The target is a putative modified peptide from unclassified Duganella, possibly one domain of a longer protein. The binder is an antibody Fv, a heavy-chain and a light-chain variable domain.

Target sequence: MNLPSHSSDAVNVLLDKLANDDDFRAKLLAQPAETLAGIGINAGAGDIPDLRTLPSKEVVQANRVAMQEKLGSPVAMALFLLAGTV

Starting design: VH: QVQLQQSGPGLVKPSQTLSLTCGISGDSVTNIFSSWNWLRQSPSRGLEWLGRTSQFNEGRNDYAVSMKSRITINPDTSRNQFSLQLNSVTPEDTAVYYCARQEFSESSPTQILFDVWGRGTLVTVSS VL: QSVLTQPPSASGTPGQRVTISCSGSSSNIGRYYVNWYQQVPGKPPKLLIYYNNNRASGVSDRFSGSKSGTSASLAISGLQSEDEADYYCEAWDSSLRAYVFGGGTKLTVL

Predicted complex (target, then binder):
Amino acid sequence: MNLPSHSSDAVNVLLDKLANDDDFRAKLLAQPAETLAGIGINAGAGDIPDLRTLPSKEVVQANRVAMQEKLGSPVAMALFLLAGTV
Amino acid sequence: QVQLQQSGPGLVKPSQTLSLTCGISGDSVTNIFSSWNWLRQSPSRGLEWLGRTSQFNEGRNDYAVSMKSRITINPDTSRNQFSLQLNSVTPEDTAVYYCARQEFSESSPTQILFDVWGRGTLVTVSS
Amino acid sequence: QSVLTQPPSASGTPGQRVTISCSGSSSNIGRYYVNWYQQVPGKPPKLLIYYNNNRASGVSDRFSGSKSGTSASLAISGLQSEDEADYYCEAWDSSLRAYVFGGGTKLTVL
Repeated sequence: MNLPSHSSDAVNVLLDKLANDDDFRAKLLAQPAETLAGIGINAGAGDIPDLRTLPSKEVVQANRVAMQEKLGSPVAMALFLLAGTV
Repeated sequence: QVQLQQSGPGLVKPSQTLSLTCGISGDSVTNIFSSWNWLRQSPSRGLEWLGRTSQFNEGRNDYAVSMKSRITINPDTSRNQFSLQLNSVTPEDTAVYYCARQEFSESSPTQILFDVWGRGTLVTVSS
Repeated sequence: QSVLTQPPSASGTPGQRVTISCSGSSSNIGRYYVNWYQQVPGKPPKLLIYYNNNRASGVSDRFSGSKSGTSASLAISGLQSEDEADYYCEAWDSSLRAYVFGGGTKLTVL
């Protein structure tokens, strides 16, 4: 299986899983660096927030286009989606 | 450019509800990258953050613990504005009330900035 | 009674350097970024310095911020009469689950 060949492919995989995959969402909250690495997104451990939440599947779907337009970097997307309310 | 326009009465009697609105131009109250905040400023307590609403949390509101029992902040998507309601006011609630936007920053996605402020509304609580 | 402690006043003459301190705790400044706001009388606060030491758009390089431990400092070099204002520090506080501000420092330019 090939890893995504483009950053937009990794962003699409992330958003698809956040919109549809409860197991991935739980793993992402518990083990964010490892879970992101599994889909080709390498965020430094020091960048990952201590207080983490995820938007609901409904919020991800409703705002997918806006997120993709604003946050072209897979790392920036992942950190935004994990930031929560702080 | 983003601008915030505040409105609401400047005089409220004790035990009544303080009600203010903040209109948004140049951005949307549903912008997932922004949060919409109320703060106040008085000589005795200085600047205080009261709470916010954001689309990120599906409109779930974050309120300062000290205010949580009396405060409501609601978005209004049809008018592109958001409101503050503070119940059971006393003279200690007299302050200049500000609305403010926090914007997501790619350089620090875990901490966001109060980058746009309304002009302020003096609200006096007096008989 | 402010969670973050600032001197209530500071002063300097034109051309001098002035610093304004902001003292907090491990639940706020010791863990989270510090922002600074300038407030001219009769106007709302304006973002001046963010994330400890970054200048907001349009802010002169005469303004600088720093942080060490649980304290932060705003420095203004080449003091000018238009710098006369109130200055506030701000940080998130995890214990209070709120943004907390300093009591403000009134800067007078003599």

Residues are numbered sequentially along each chain, not by an antibody scheme. Every structure and every binding outcome here is computed from models, not measured, so read each effect as a prediction.

The site combines greasy helix surface with more polar loops. In the starting design, heavy-chain I32 and F33 lie against target helix residues N63, A66, M67 and F80, with F33 also reaching loop residues K70 and L71. Heavy-chain F56 covers P55, F80, L81 and G84, while heavy-chain F104 meets L71 and F80. Heavy-chain E103 forms a salt bridge with K70, heavy-chain R52 hydrogen-bonds to the backbone of T85, and light-chain W92 touches V86.

Each design below mutates the running best, which at first is the starting design. Try to guess each result before reading it.

Trial 1: heavy-chain I112S

I112 sits in CDR-H3, near the target's tail, but makes no lasting contact with it. The mutation swaps a greasy side chain for a small polar one.

Computationally, the design carrying I112S binds favorably compared with the running best, so S112 is carried forward. The S112 side chain now hydrogen-bonds to the backbone of target T85, which isoleucine's side chain cannot do. That probably helps. Heavy-chain I32 also gains contact with V59.

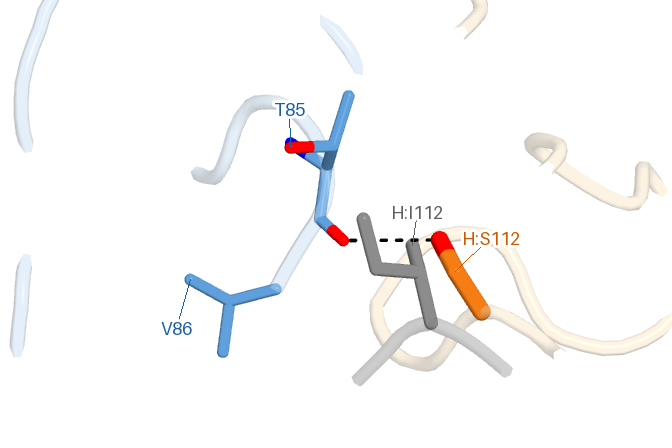
Heavy-chain I112S beside target T85 and V86, with the old side chain gray, the new one orange and the target's residues blue. Only one of the repeated predictions is pictured each time, with dashes for its possible hydrogen bonds; the discussion ignores those that don't recur across predictions.

Trial 2: heavy-chain F33L and E103A

F33, in CDR-H1, touches target A66, M67, K70, L71 and F80. E103, in CDR-H3, holds its salt bridge with K70.

The thing to know about this pair is that it is predicted to weaken the interaction with the target; the running best stays. L33 keeps K70, L71 and F80 but loses A66 and M67, and A103 touches nothing. A smaller side chain and a lost charge both plausibly cost binding, though the pair cannot be separated. A new hydrogen bond from heavy-chain R52 to the T85 backbone does not rescue it.

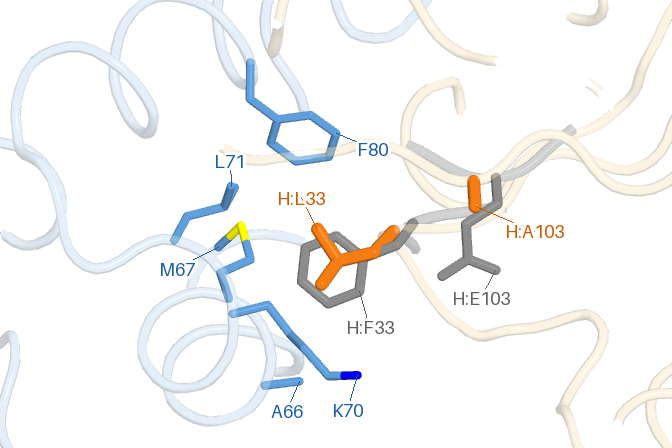
Heavy-chain F33L and E103A, with target A66, M67, K70, L71 and F80.

Trial 3: heavy-chain I32T

I32, in CDR-H1, nestles against target V59, N63 and F80. Threonine is smaller and more polar.

Here's what I32T does to this binder in the model: it lowers predicted affinity by a large margin, and is dropped. The modelled placement is too uncertain to read new contacts from. A likely reason is that threonine offers less greasy surface to V59 and F80.

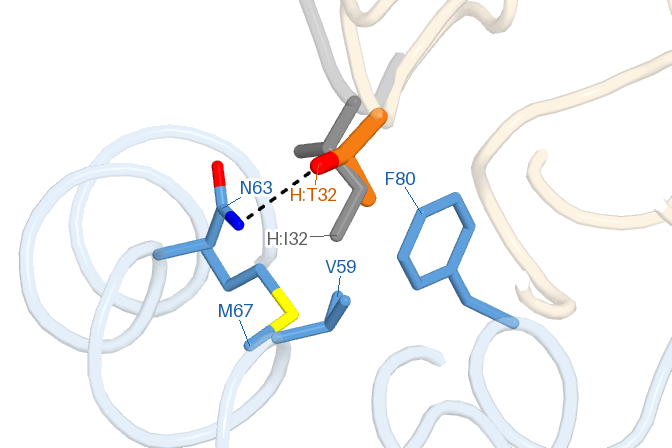
Heavy-chain I32T, with target V59, N63, M67 and F80.

Trial 4: heavy-chain S54G and E106Y

S54, in CDR-H2, only grazes target T85. E106, in CDR-H3, uses its side chain to hydrogen-bond to the backbone of G72.

Predicted change in binding for S54G with E106Y: a large decrease. The running best stands. Neither new residue has a trustworthy placement, so the contacts don't explain the result. Losing the E106 carboxylate is one possible cause, but the mutations came together.

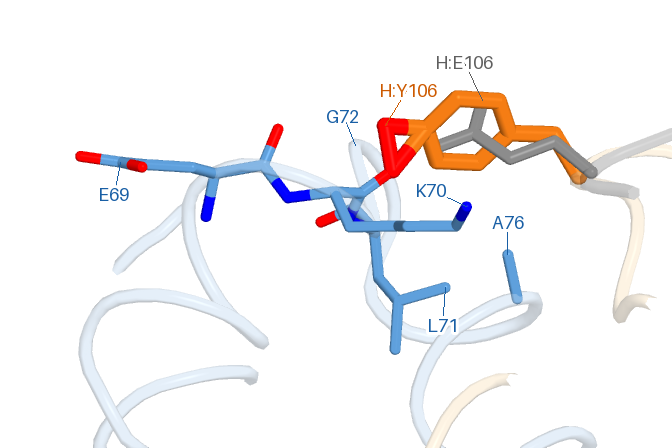
Heavy-chain E106Y, with target E69, K70, L71, G72 and A76.

Trial 5: heavy-chain F33R and Q102N

F33 still covers target A66, M67, K70, L71 and F80. Q102, in CDR-H3, makes only slight contact with T85.

Computationally, the design carrying F33R and Q102N is expected to bind far less favorably than the running best, which is kept. Again the model gives no reliable placement. Arginine puts a positive charge where F33 sat beside positively charged K70, a plausible problem, although Q102N may contribute.

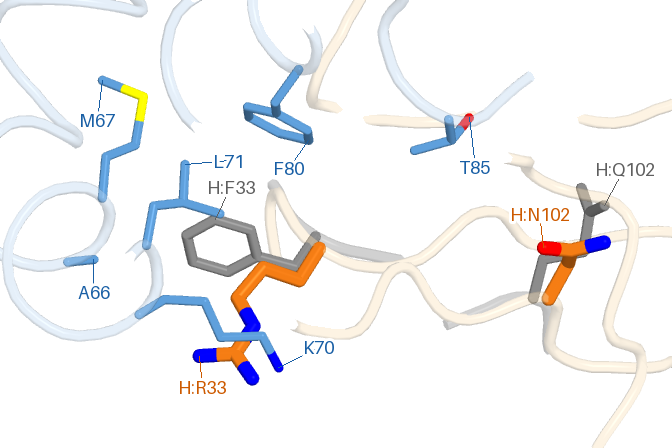
Heavy-chain F33R and Q102N laid onto the earlier design's pose, with target A66, M67, K70, L71, F80 and T85.

Trial 6: heavy-chain F56L and N57H

These neighbors sit in CDR-H2. F56 touches target P55, F80, L81 and G84; N57 just brushes T53.

The thing to know about this pair is that it is predicted to strengthen the interaction with the target, and both mutations are carried forward. L56 keeps P55 and F80 but gives up L81 and G84. H57 hydrogen-bonds to T53 and also touches L54 and P55. Histidine's larger polar ring may be what engages this loop, though the model doesn't test it alone. Elsewhere, heavy-chain E106 now bonds to the S73 backbone and P109 reaches A76 and F80, while I32 loses V59.

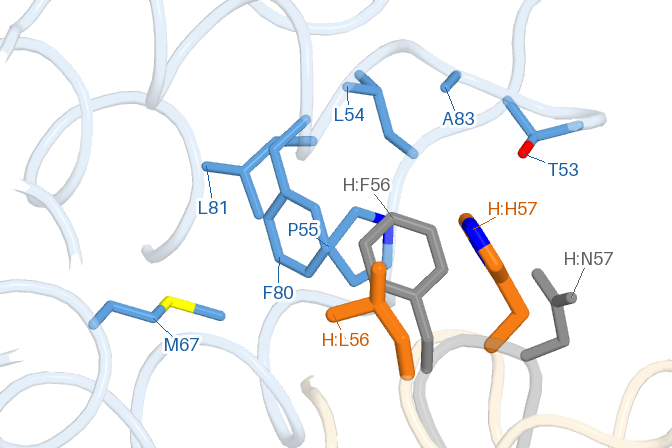
Heavy-chain F56L and N57H, with target T53, L54, P55, M67, F80, L81 and A83.

Trial 7: heavy-chain F33L and H57L

F33 has the same partners as before. H57 holds its hydrogen bond to target T53 and its contacts with L54 and P55.

Here's what the pair does to this binder in the model: it lowers predicted affinity, so neither mutation is kept. L33 again loses A66 and M67, and L57 merely skims T85. Leucine's side chain cannot hydrogen-bond to T53, which may account for part of the loss. The E103 salt bridge with K70 also disappears.

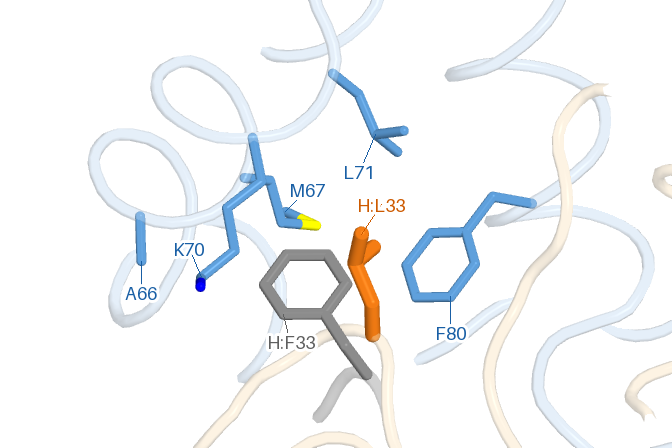
Heavy-chain F33L, with target A66, M67, K70, L71 and F80.

Trial 8: heavy-chain F33V and P109K

F33 covers the same patch, and P109, in CDR-H3, touches target A76, L79 and F80.

Predicted change in binding for F33V with P109K: a decrease. The running best remains. V33 loses A66 and M67, and K109 has no lasting contact. A charged lysine is a poor match for the greasy surface P109 met, but the whole pose shifts, so no single cause stands out. New contacts from heavy-chain I32 to A66 and light-chain R31 to D50 do not compensate.

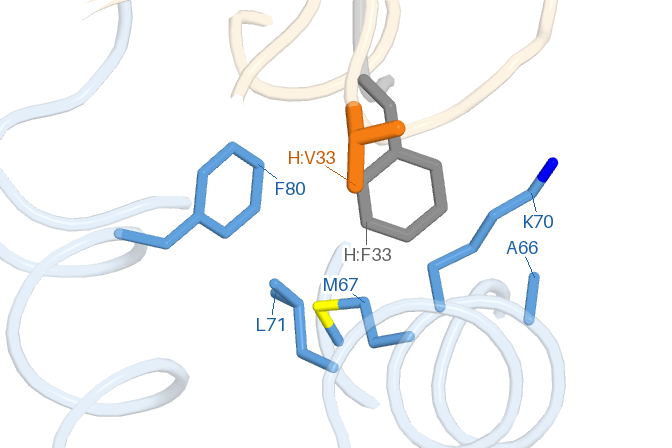
Heavy-chain F33V, with target A66, M67, K70, L71 and F80.

Trial 9: heavy-chain F104H

F104, in CDR-H3, lies against target K70, L71 and F80. Histidine keeps a ring, but a smaller and more polar one.

Computationally, the design carrying F104H is predicted to bind unfavorably compared with the running best, and is set aside. H104 retains only F80. Reduced greasy contact is the likely reason. The E106 bond to the S73 backbone and a salt bridge from light-chain R31 to D50 vanish too.

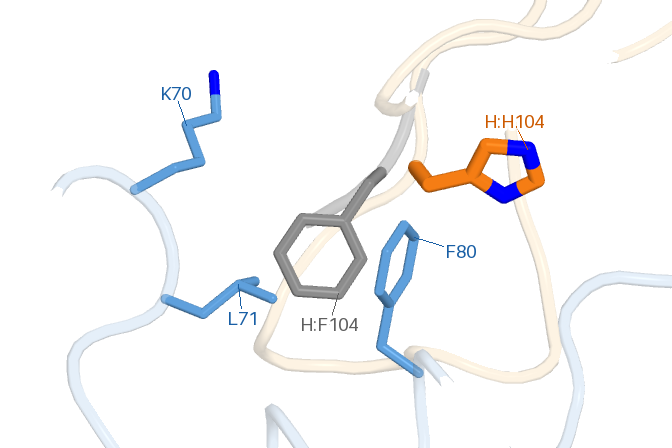
Heavy-chain F104H, with target K70, L71 and F80.

Trial 10: heavy-chain P109T and light-chain Y32D

P109 touches target A76, L79 and F80. Light-chain Y32, in CDR-L1, lightly meets D50.

The thing to know about this pair is that it is predicted to weaken the interaction with the target; the running best is unchanged. T109 keeps all of proline's partners, so its contacts don't explain the drop. D32 loses its touch, and placing a negative charge near negatively charged D50 may be unfavorable. Heavy-chain E106 also loses its bond to the S73 backbone.

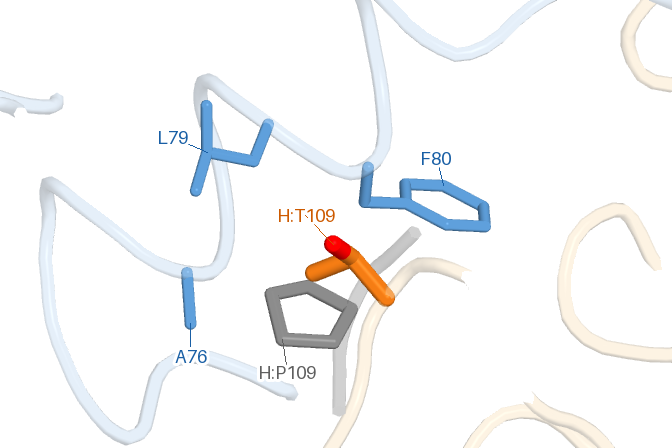
Heavy-chain P109T, with target A76, L79 and F80.

Trial 11: heavy-chain S35F and F104W

S35, in CDR-H1, has no lasting target contact. F104 covers target K70, L71 and F80. Both mutations enlarge the side chain.

Here's what the pair does to this binder in the model: it raises predicted affinity by a large margin, and both mutations are carried forward. F35 now meets F80 and T85, while W104 touches K70, A76, M77, F80 and T85. The larger aromatic surface is the likely reason, with credit shared. The backbones of heavy-chain T110 and Q111 also gain hydrogen bonds to T85. All this outweighs the loss of the E103 salt bridge with K70.

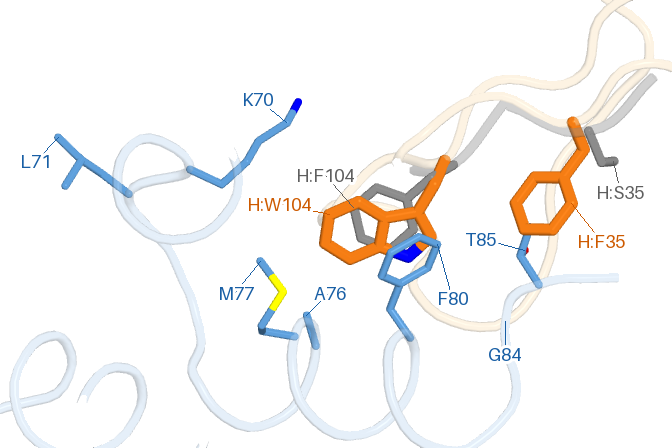
Heavy-chain S35F and F104W, with target K70, L71, A76, M77, F80, G84 and T85.

Trial 12: heavy-chain F33V and light-chain Y32K

F33 now touches target A66, M67, K70, M77 and F80. Light-chain Y32 rests on V86.

Predicted change in binding for F33V with Y32K: a large decrease. The running best holds. V33 keeps only K70, and K32 hardly meets V86. Both substitutions give up aromatic surface, a likely shared cause. Heavy-chain W104 loses M77, and the T110 backbone bond to T85 goes as well.

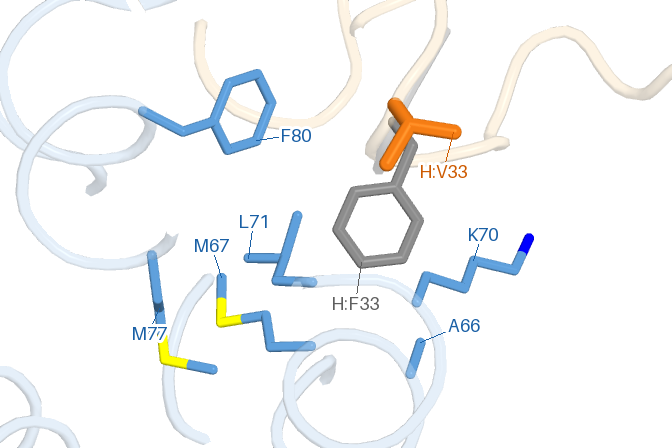
Heavy-chain F33V, with target A66, M67, K70, L71, M77 and F80.

Trial 13: light-chain R97S and Y99V

Both residues lie in CDR-L3. R97 touches target L51, and Y99 touches V86.

Computationally, the design carrying R97S and Y99V is expected to bind unfavorably compared with the running best, so both are discarded. Neither new side chain makes lasting contact, probably because both are shorter. Heavy-chain F35 shifts as well, trading F80 and T85 for V86.

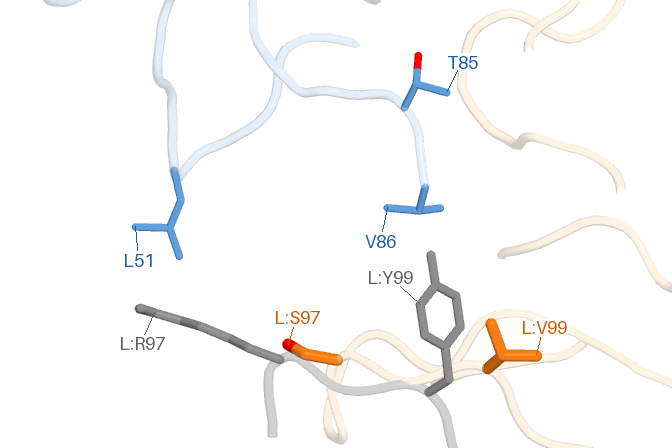
Light-chain R97S and Y99V, with target L51, T85 and V86.

Trial 14: heavy-chain F35Y and light-chain R31N

F35 touches target F80 and T85. Light-chain R31, in CDR-L1, has a faint contact with D50.

The thing to know about this pair is that it is predicted to weaken the interaction with the target; the running best stays. Y35 only grazes F80, and N31 touches nothing. Tyrosine's added hydroxyl may suit this greasy spot less well, while R31N removes a positive charge near D50. The two effects remain tangled.

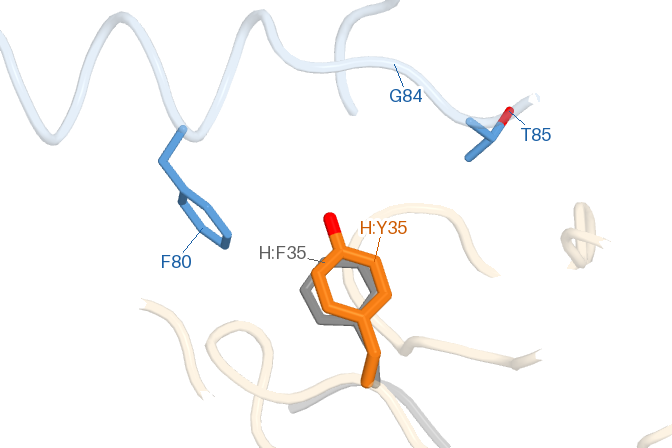
Heavy-chain F35Y, with target F80, G84 and T85.

Trial 15: heavy-chain W104F and E106D

W104 spans target K70, A76, M77, F80 and T85. E106 lightly touches K70, L71, G72, S73 and A76.

Here's what the pair does to this binder in the model: it lowers predicted affinity by a large margin, and is rejected. F104 keeps only F80, and D106 loses G72 and S73. Both side chains are smaller, which plausibly explains the lost reach. The E103 salt bridge with K70 returns, yet does not make up the difference.

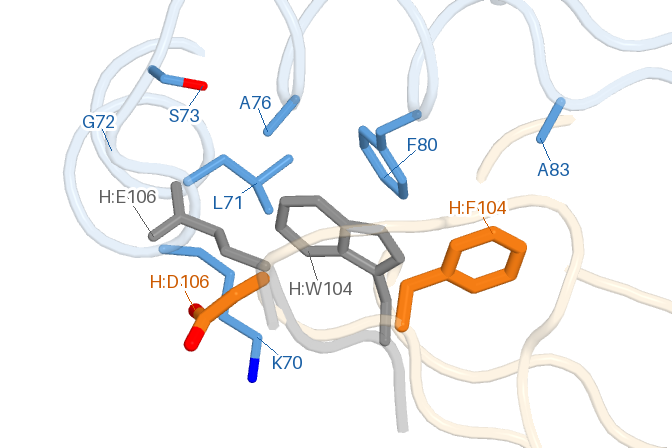
Heavy-chain W104F and E106D, with target K70, L71, G72, S73, A76, F80 and A83.

Trial 16: heavy-chain F33A and light-chain Y99F

F33 touches target A66, M67, K70, M77 and F80; light-chain Y99 touches V86.

Predicted change in binding for F33A with Y99F: a large decrease. Neither mutation is kept. A33 retains only K70, whereas F99 still meets V86. The contacts therefore point toward lost bulk at position 33, without proving it.

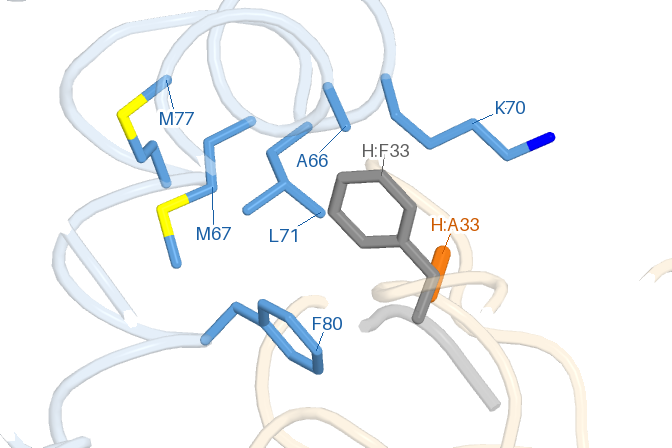
Heavy-chain F33A, with target A66, M67, K70, L71, M77 and F80.

What this target wants from a binder

The overall best is the design from Trial 11, carrying heavy-chain I112S, F56L, N57H, S35F and F104W. It is predicted to bind far better than the starting design.

Final design: VH: QVQLQQSGPGLVKPSQTLSLTCGISGDSVTNIFSFWNWLRQSPSRGLEWLGRTSQLHEGRNDYAVSMKSRITINPDTSRNQFSLQLNSVTPEDTAVYYCARQEWSESSPTQSLFDVWGRGTLVTVSS VL: QSVLTQPPSASGTPGQRVTISCSGSSSNIGRYYVNWYQQVPGKPPKLLIYYNNNRASGVSDRFSGSKSGTSASLAISGLQSEDEADYYCEAWDSSLRAYVFGGGTKLTVL

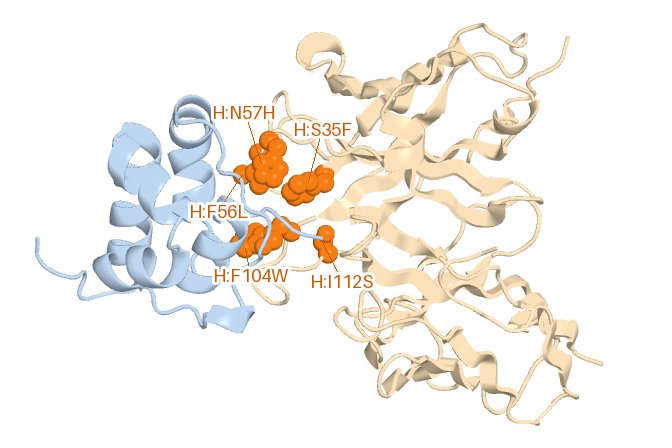
The whole final complex, with the target pale blue, the binder pale orange and the side chains that differ from the start as orange spheres.

The predictions favor a broad greasy and aromatic surface from the heavy chain against the target's helices. Position 33 is best left as phenylalanine: leucine, valine, alanine and arginine all coincide with losses, though always alongside another mutation. Position 32 favors isoleucine over threonine, tested alone. At position 104, histidine alone is worse than phenylalanine, and tryptophan arrives with the largest gain; reverting it, together with E106D, is costly. Phenylalanine at 35 shares that gain, and tyrosine there looks less suitable, with some doubt.

Around the loops, the needs are more polar. Serine at 112 helps on its own, beside T85. Histidine at 57 suits the T53 loop, but its benefit arrives with leucine at 56. Keeping glutamate at 106 and proline at 109 is the cautious choice, since every replacement tried came in a losing pair. The E103 salt bridge with K70 looks dispensable, as the best design lacks it.

On the light chain, Y32, R97 and Y99 supply contacts to V86 and L51 that are worth preserving, although no mutation there was tested alone. What to avoid, by these predictions, is shrinking the aromatic core, placing positive charge at position 33 near K70, or trading greasy contacts for polar ones against the helices.